A nanobody against an SPW repeat-containing protein

The target was an SPW repeat-containing protein from Sphingobacteriaceae: MKRPISRKAHGIADWTYIPLTALAPELLHFKNDKKPATLARLMAAAMLGSALVTRSEWGLFKYMPFKAHLGADIALGAVSLLAPWFGKFSDNAAARNTFLVIGLSGIVIGGLLTQRKEM

The starting nanobody, numbered sequentially along its chain, was: QVQLVESGGGLVQAGGSLRLSCAASGRTSSINVMGWFRQAPGKEREIVGAIYGSSGSIYYADSVRGRVTISRDYAQNTVYLQMNSLKPEDTAVYYCAAIGPADKYDVERPEDYHYWGQGTQVTVSS

Folding the sequences together gives this model.
């Protein structure tokens, strides 16, 4: 099984998901449900921090190995998938579905589709 | 289905306090949001505040922020609206409303609420 996404292309996905995750509460109409809204903003901040310190074409500080960044993507993805139930907002369909999409995307892209080559 | 019954309305002097109750019955496990709206004479219904069913997040409209508190008794399926420092401008019919299962909704929009109580009058005298 080959991994079609390069480290450079993966960074494009990161920088796309960061603002979309941060603004999801407004864009998908769950901003007034404070628990998932706050969690979405915290996850975006974690994704931003991870992207900025990663040794990649898109990183600013380049301290963290790219393999560790992919591990963080998988971990954040798992948190996102479980959050609607552990955070008790699974009955809010907009918030639930947002976290499921973000979580699954992170695990698949970070865990299965992205090449692990270091810079 | 869901039935909502408000209680606790009445006449109160400005600066006073009043607690409204909304008892829900029927298929209450399907309620995603419980909200309070009010409608003054000649005006449109406006949100006062809302509480999310599972998460417990509470939204307050800016016009009442700091003066009202929403709380919930899960055992009795009842939501309370405690109003303090009441002003004559708070005079309105107060409605309890609920959102059932839905893909998207805005808690501020009356059109997104599926169930409504009959309303209780609150009158604040000067």
């Amino acid at each position: 099984m080959k991994r079609p996404i390069s480290r450079k292309a993966h960074g494009i996905a990161d920088w796309t998901y960061i603002p979309l995750t941060a603004l999801a509460p407004e864009l998908l109409h769950f901003k007034n449900d404070k628990k998932p809204a706050t969690l979405a903003r915290l996850m975006a901040a974690a994704m931003l921090g991870s992207a900025l310190v990663t040794r990649s074409e898109w990183g600013l500080f380049k301290y963290m190995p790219f393999k560790a960044h992919l591990g963080a993507d998988i971990a954040l993805g798992a948190v996102s998938l479980l959050a609607p139930w552990f955070g008790k907002f699974s009955d809010n369909a907009a918030a639930r579905n947002t976290f499921l999409v973000i979580g699954l995307s992170g695990i698949v892209i970070g865990g299965l589709l992205t090449q692990r080559k270091e810079m | 289905q869901v039935q909502l019954v408000e209680s606790g309305g009445g006449l109160v002097q400005a600066g006073g306090s009043l607690r409204l109750s909304c008892a829900a019955s029927g298929r209450t496990s399907s309620i995603n949001v419980m909200g309070w709206f009010r409608q003054a004479p000649g005006k449109e219904r406006e949100i006062v505040g809302a509480i999310y069913g599972s998460s417990g997040s509470i939204y307050y409209a800016d016009s009442v922020r700091g003066r009202v508190t929403i709380s919930r008794d899960y055992a009795q399926n009842t939501v309370y609206l405690q109003m303090n420092s009441l002003k004559p401008e708070d005079t309105a019919v107060y409605y309890c409303a609920a959102i059932g299962p839905a893909d998207k909704y805005d808690v501020e929009r009356p059109e997104d609420y599926h169930y409504w109580g009959q309303g209780t009058q609150v009158t604040v005298s000067s």

Every structure and verdict on binding here came from computation, and none from experiment.

The first candidate carried N32I in CDR1 and was superior to the starting design by the score. The binder's original asparagine had only grazed the target's Asp91, whereas isoleucine rested against it. The branched side chain probably filled the space beside this loop residue better. This candidate became the current lead.

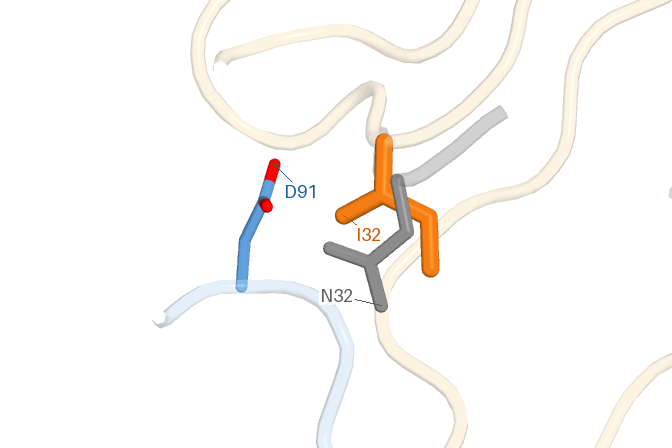
N32I beside target Asp91, with the old side chain in gray, the new one in orange and target residues in blue. Dashes in these pictures mark polar contacts in a single prediction; the text counts only contacts that most of the models share.

S57L, in CDR2, was far inferior to the current lead. The binder's Ser57 had hydrogen bonded to the side chain of target Asp33 and the backbone of target Lys34 and Lys35, while nestling against Asp33 and Lys34. With leucine, no reliable binding arrangement was predicted. Leucine is larger and has no hydroxyl, so both crowding and lost hydrogen bonds were plausible causes.

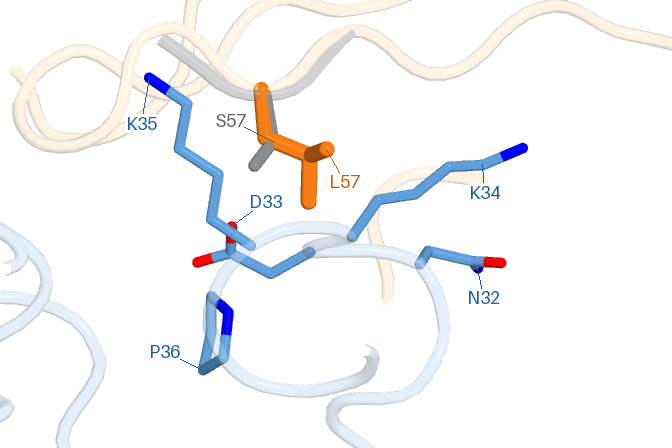
S57L laid onto the earlier pose, near target Asp33, Lys34 and Lys35.

The score also placed S57D far below the current lead, and the complex could not be modelled with confidence. Aspartate is small and polar, but it cannot normally donate a hydrogen bond as serine does. It would also bring a negative charge close to the target's Asp33, which may have outweighed any attraction to the neighboring lysines.

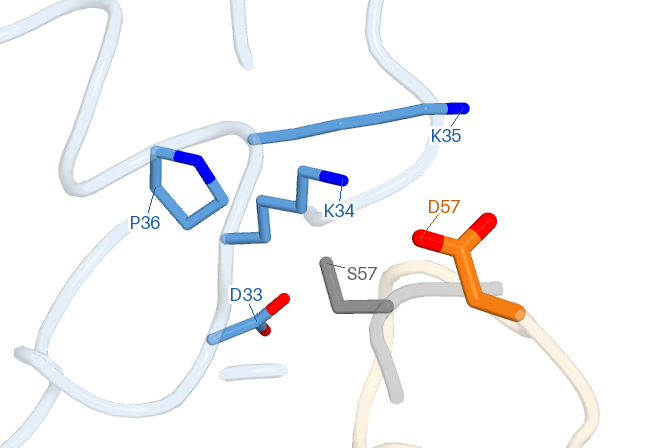
S57D with target Asp33, Lys34, Lys35 and Pro36.

With S57F, the candidate was again far inferior and had no dependable placement on the target. An aromatic ring could supply none of the serine's side-chain hydrogen bonds and needed much more room. Aliphatic, acidic and aromatic replacements had all fared alike, suggesting that the site favored a small hydroxyl group. Ser57 was retained.

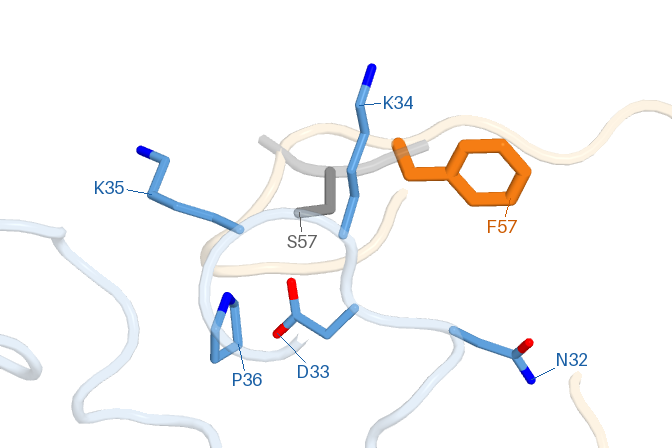
S57F with the target segment from Asn32 to Pro36.

The next candidate combined S55R, S57K and Y59V in CDR2 with V107A in CDR3, and proved far inferior by the score. In the current lead, Ser55 had hydrogen bonded to target Asp33 and used its backbone to bond with target Lys35 and Lys88. The binder's Tyr59 and Val107 had both leaned on target Asn32. The mutations put long, positive side chains in place of the serines, near several target lysines, and trimmed the cover over Asn32. No convincing complex emerged, but no single mutation could be blamed.

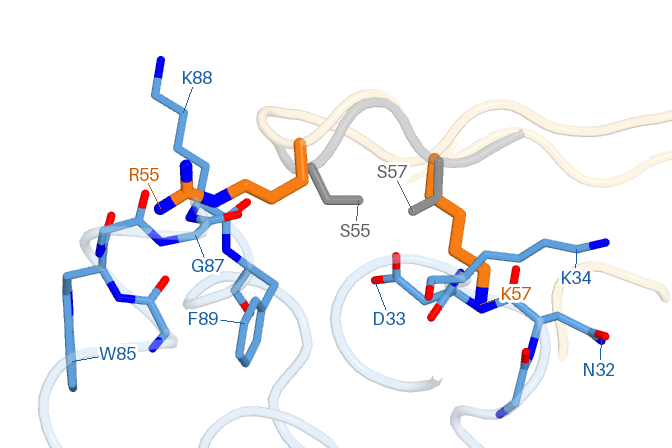
S55R and S57K laid onto the earlier pose, near target Asp33, Lys34, Lys88 and Phe89.

K104M, in CDR3, gave a superior candidate. In the current lead, the binder's Lys104 had held no lasting contact, but methionine settled against target Leu28 and His29. A backbone hydrogen bond also appeared between binder Asp103 and target Ala94. Methionine has much of lysine's reach without its charge, which probably let it lie against the leucine and steady the loop. Met104 joined Ile32 in the current lead.

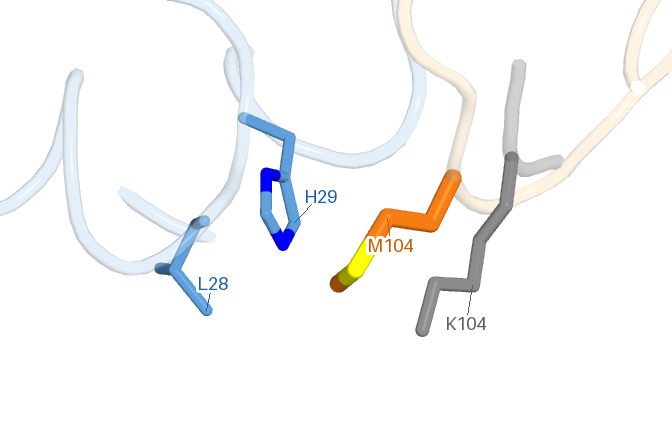
K104M beside target Leu28 and His29.

On its own, S55K was far inferior by the score, and its position on the target was left uncertain. The binder's Ser55 had linked target Asp33, Lys35 and Lys88 through hydrogen bonds. Although lysine might in principle pair with Asp33, it was probably too long for this close approach, and its charge would sit near those of Lys35 and Lys88. The serine stayed.

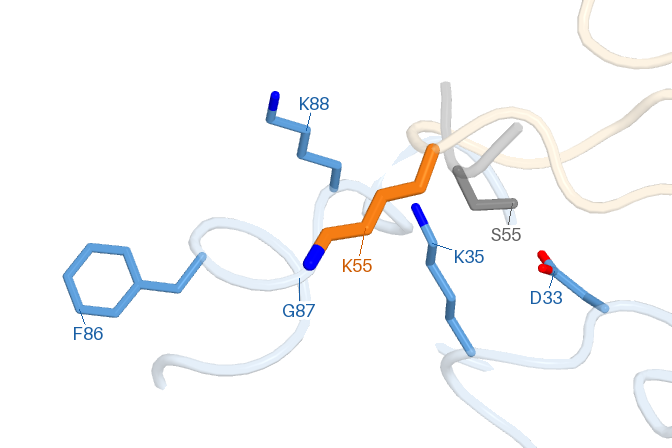
S55K laid onto the earlier pose, near target Asp33, Lys35 and Lys88.

The CDR2 mutation G53Y was superior to the current lead. The binder's glycine had just brushed target Asp91, and the tyrosine made no persistent contact at all. The changes lay nearby: binder Ser54 gave up its hydrogen bonds to target Asp91 and bonded to the backbone of target Lys88, while binder Ser57 lay against target Lys34. Replacing a flexible glycine may have altered the loop's shape, but the contacts did not clearly explain the gain. Tyr53 was carried forward.

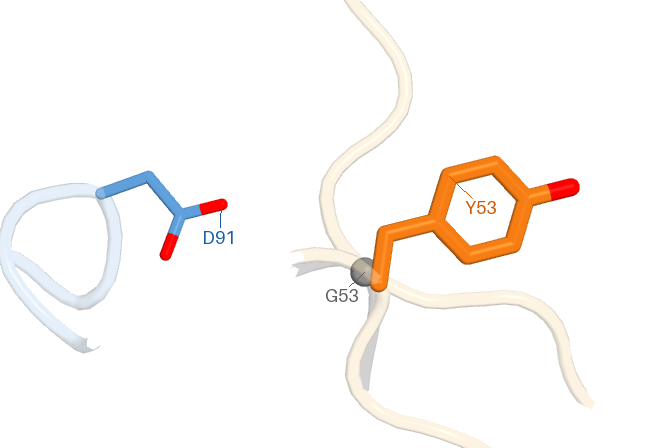
G53Y with target Asp91.

M104D produced a far inferior candidate. Aspartate lost the methionine's contacts with target Leu28 and His29, and the backbone bond from binder Asp103 to target Ala94 disappeared too. A new hydrogen bond between binder Glu108 and target Asn32 did not compensate. Neither lysine nor aspartate had held this patch as methionine did, suggesting a preference for a long, uncharged side chain. Met104 was kept.

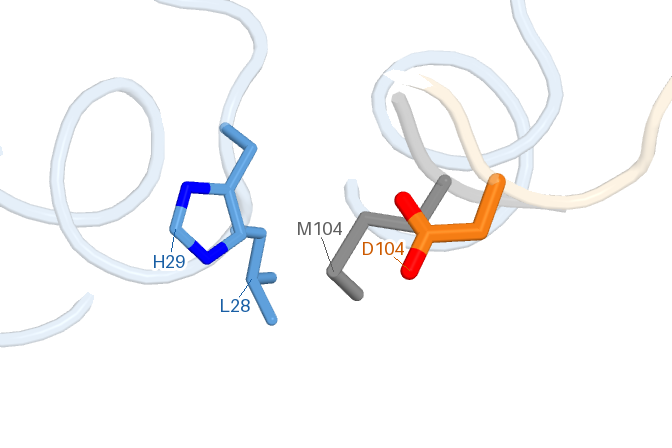
M104D beside target Leu28 and His29.

By the score, Y52L in CDR2 was far inferior to the current lead. The binder's Tyr52 had lain against target Asn32 and Asp33 and hydrogen bonded to the backbone of Asp33. Leucine yielded no trustworthy model of the complex. It lacked the flat ring, the reach and the hydroxyl of tyrosine, so hydrophobic character alone seemed insufficient here.

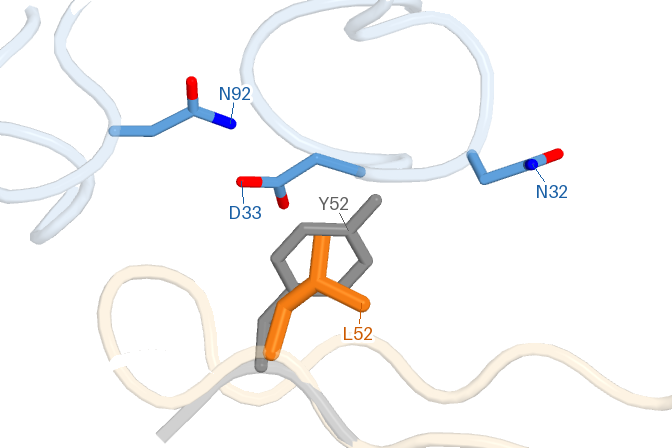
Y52L laid onto the earlier pose, near target Asn32, Asp33 and Asn92.

Y52H likewise came out far inferior, with no settled binding mode. Histidine kept an aromatic ring and could form hydrogen bonds, but it is shorter and more polar than tyrosine. It probably could neither cover target Asn32 and Asp33 as well nor reach the same backbone partner.

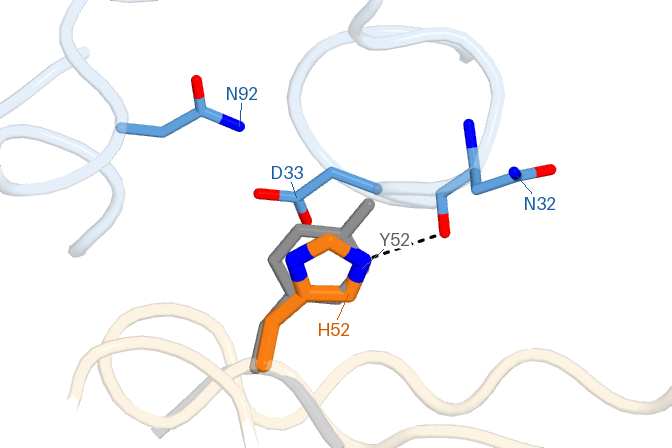
Y52H with target Asn32, Asp33 and Asn92.

The candidate bearing Y52F was inferior, though by a smaller margin than the leucine and histidine candidates. Phenylalanine preserved the contacts with target Asn32 and Asp33 but lost the hydrogen bond to the Asp33 backbone. Because it differs from tyrosine only by the hydroxyl, the comparison suggested that the six-membered ring held the arrangement together and the hydroxyl added to it. The current lead kept Tyr52.

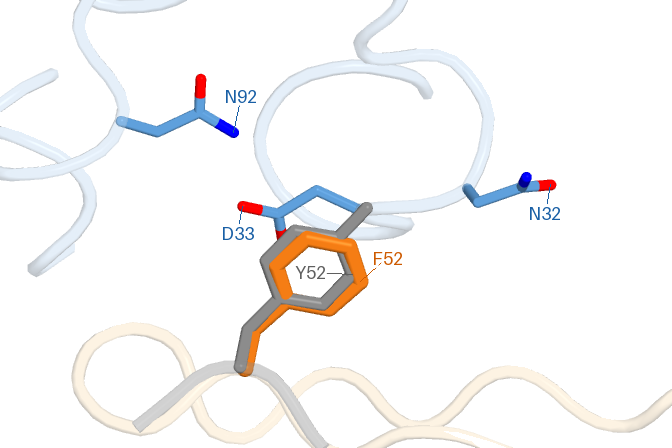
Y52F with target Asn32, Asp33 and Asn92.

Combining Y52F, S54N and S55G in CDR2 with Y105V in CDR3 gave a far inferior result, and no binding geometry was predicted with confidence. In the current lead, Tyr52 and Ser55 had hydrogen bonded to target Asp33, Ser54 had bonded to the backbone of target Lys88, and Tyr105 had only skimmed target His29 and Asn92. Y52F alone had cost less, so the other mutations appeared to add to the damage. Removing every hydroxyl at positions 52, 54 and 55 was a plausible cause, although the individual shares were unknown.

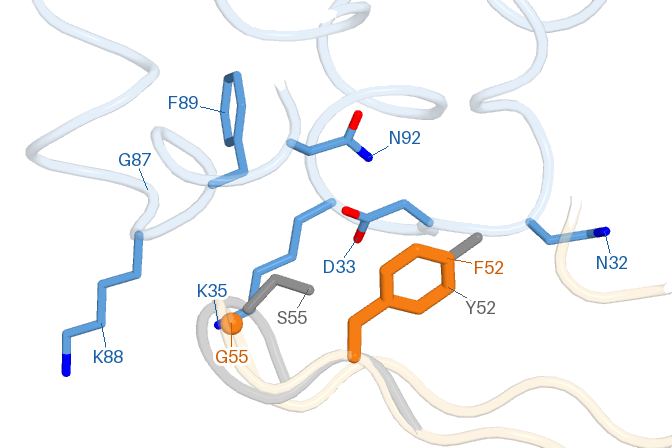
Y52F and S55G laid onto the earlier pose, near target Asn32, Asp33, Lys35 and Lys88.

Y105A left the score essentially unchanged. The binder's tyrosine had made only glancing contact with target His29 and Asn92, and alanine still brushed His29. Elsewhere, binder Glu108 gained a hydrogen bond to target Asn32, while binder Tyr52 lost its bond to the target's Asp33 backbone. The large ring at position 105 apparently contributed little to the interface. The mutation was not adopted.

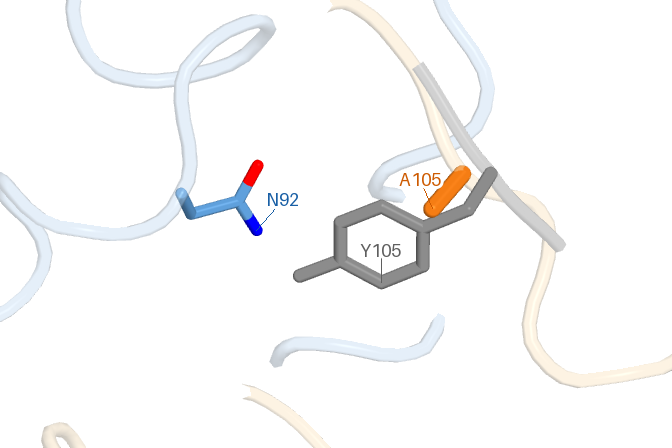
Y105A with target Asn92.

The Y52K candidate was far inferior and could not be placed reliably on the target. Lysine offered a possible salt bridge to target Asp33, but it removed the ring that had covered that residue and target Asn32. As with leucine and histidine, losing this broad, rigid surface was the likely difficulty.

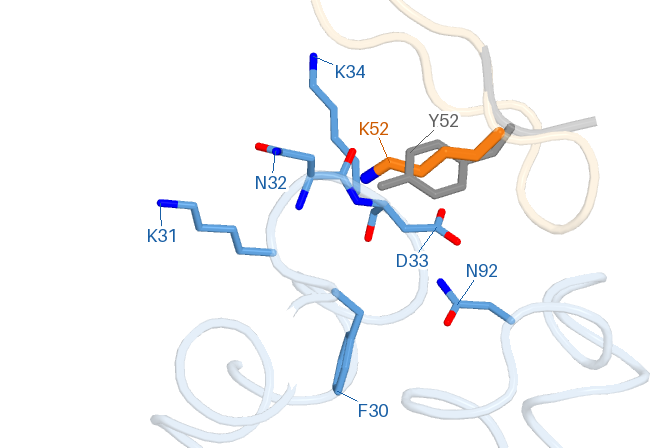
Y52K laid onto the earlier pose, near target Asn32, Asp33 and Lys34.

I32P in CDR1, together with D103K, E108W and P110E in CDR3, was superior by the score. The mutated residues changed few contacts themselves. Binder Pro32 rested on target Asp91 as isoleucine had, and Lys103 kept the backbone bond to target Ala94. Trp108, like the glutamate before it, only grazed target Asn32, and position 110 still had no regular partner.

Around them, binder Ser54 returned from target Lys88 to hydrogen bond with target Asp91, and binder Asp106 gained a bond to target His29. Binder Ser57 lost its bond to the backbone of target Lys35. A subtle repositioning of the loops may have been responsible, but no mutation could be credited alone. The whole set entered the current lead.

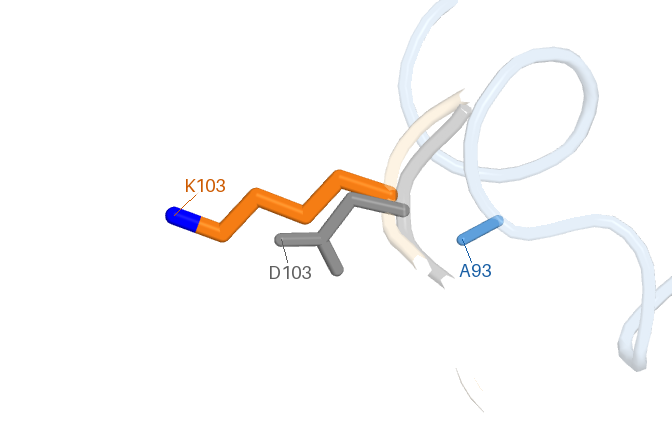
D103K with target Ala93.

A candidate with Y52H, S54G and I58L in CDR2 and Y105L in CDR3 was far inferior to the current lead, and gave no credible complex. The binder's Tyr52 had covered target Asn32 and Asp33, and Ser54 had hydrogen bonded to target Asp91. Ile58 had only a slight contact with target Lys34, as Tyr105 had with target His29 and Asn92. Y52H had already been very damaging alone in an earlier lead, so it may have sufficed here, and little could be concluded about the other mutations.

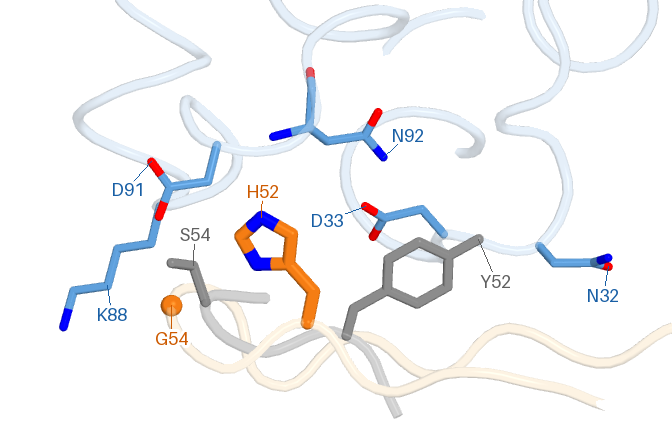
Y52H and S54G with target Asn32, Asp33, Lys88, Asp91 and Asn92.

The best design overall carried N32P, G53Y, D103K, K104M, E108W and P110E relative to the start. It was far superior to the starting nanobody by the score, and its interface was predicted with confidence.

Its sequence was: QVQLVESGGGLVQAGGSLRLSCAASGRTSSIPVMGWFRQAPGKEREIVGAIYYSSGSIYYADSVRGRVTISRDYAQNTVYLQMNSLKPEDTAVYYCAAIGPAKMYDVWREEDYHYWGQGTQVTVSS

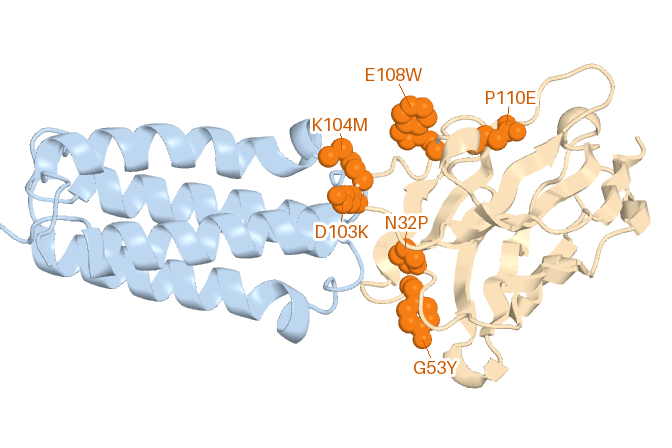
The final complex, with the target in pale blue, the binder in pale orange and side chains that differ from the start as orange spheres.

The predictions favored a binder that met the target's Asn32 to Lys35 segment with small hydroxyl groups and an aromatic ring. Binder Ser55 and Ser57 hydrogen bonded to target Asp33, with further bonds to the backbones of target Lys88 and Lys34, respectively. At binder position 52, tyrosine was preferred and phenylalanine was the least costly substitute. Binder Tyr59 and Val107 also lay against target Asn32, though neither was tested alone.

Around this core, the models favored long, uncharged methionine at binder position 104, against target Leu28 and His29, and isoleucine or proline at binder position 32, against target Asp91. Tyrosine outperformed glycine at binder position 53 without a direct contact. Supporting hydrogen bonds joined binder Ser54 to target Asp91, binder Asp106 to target His29, and the backbone of binder residue 103 to target Ala94, while binder position 105 tolerated alanine. The predictions argued against bulky or charged side chains at binder positions 55 and 57, loss of the six-membered ring at 52, and a charge at 104, especially that of aspartate.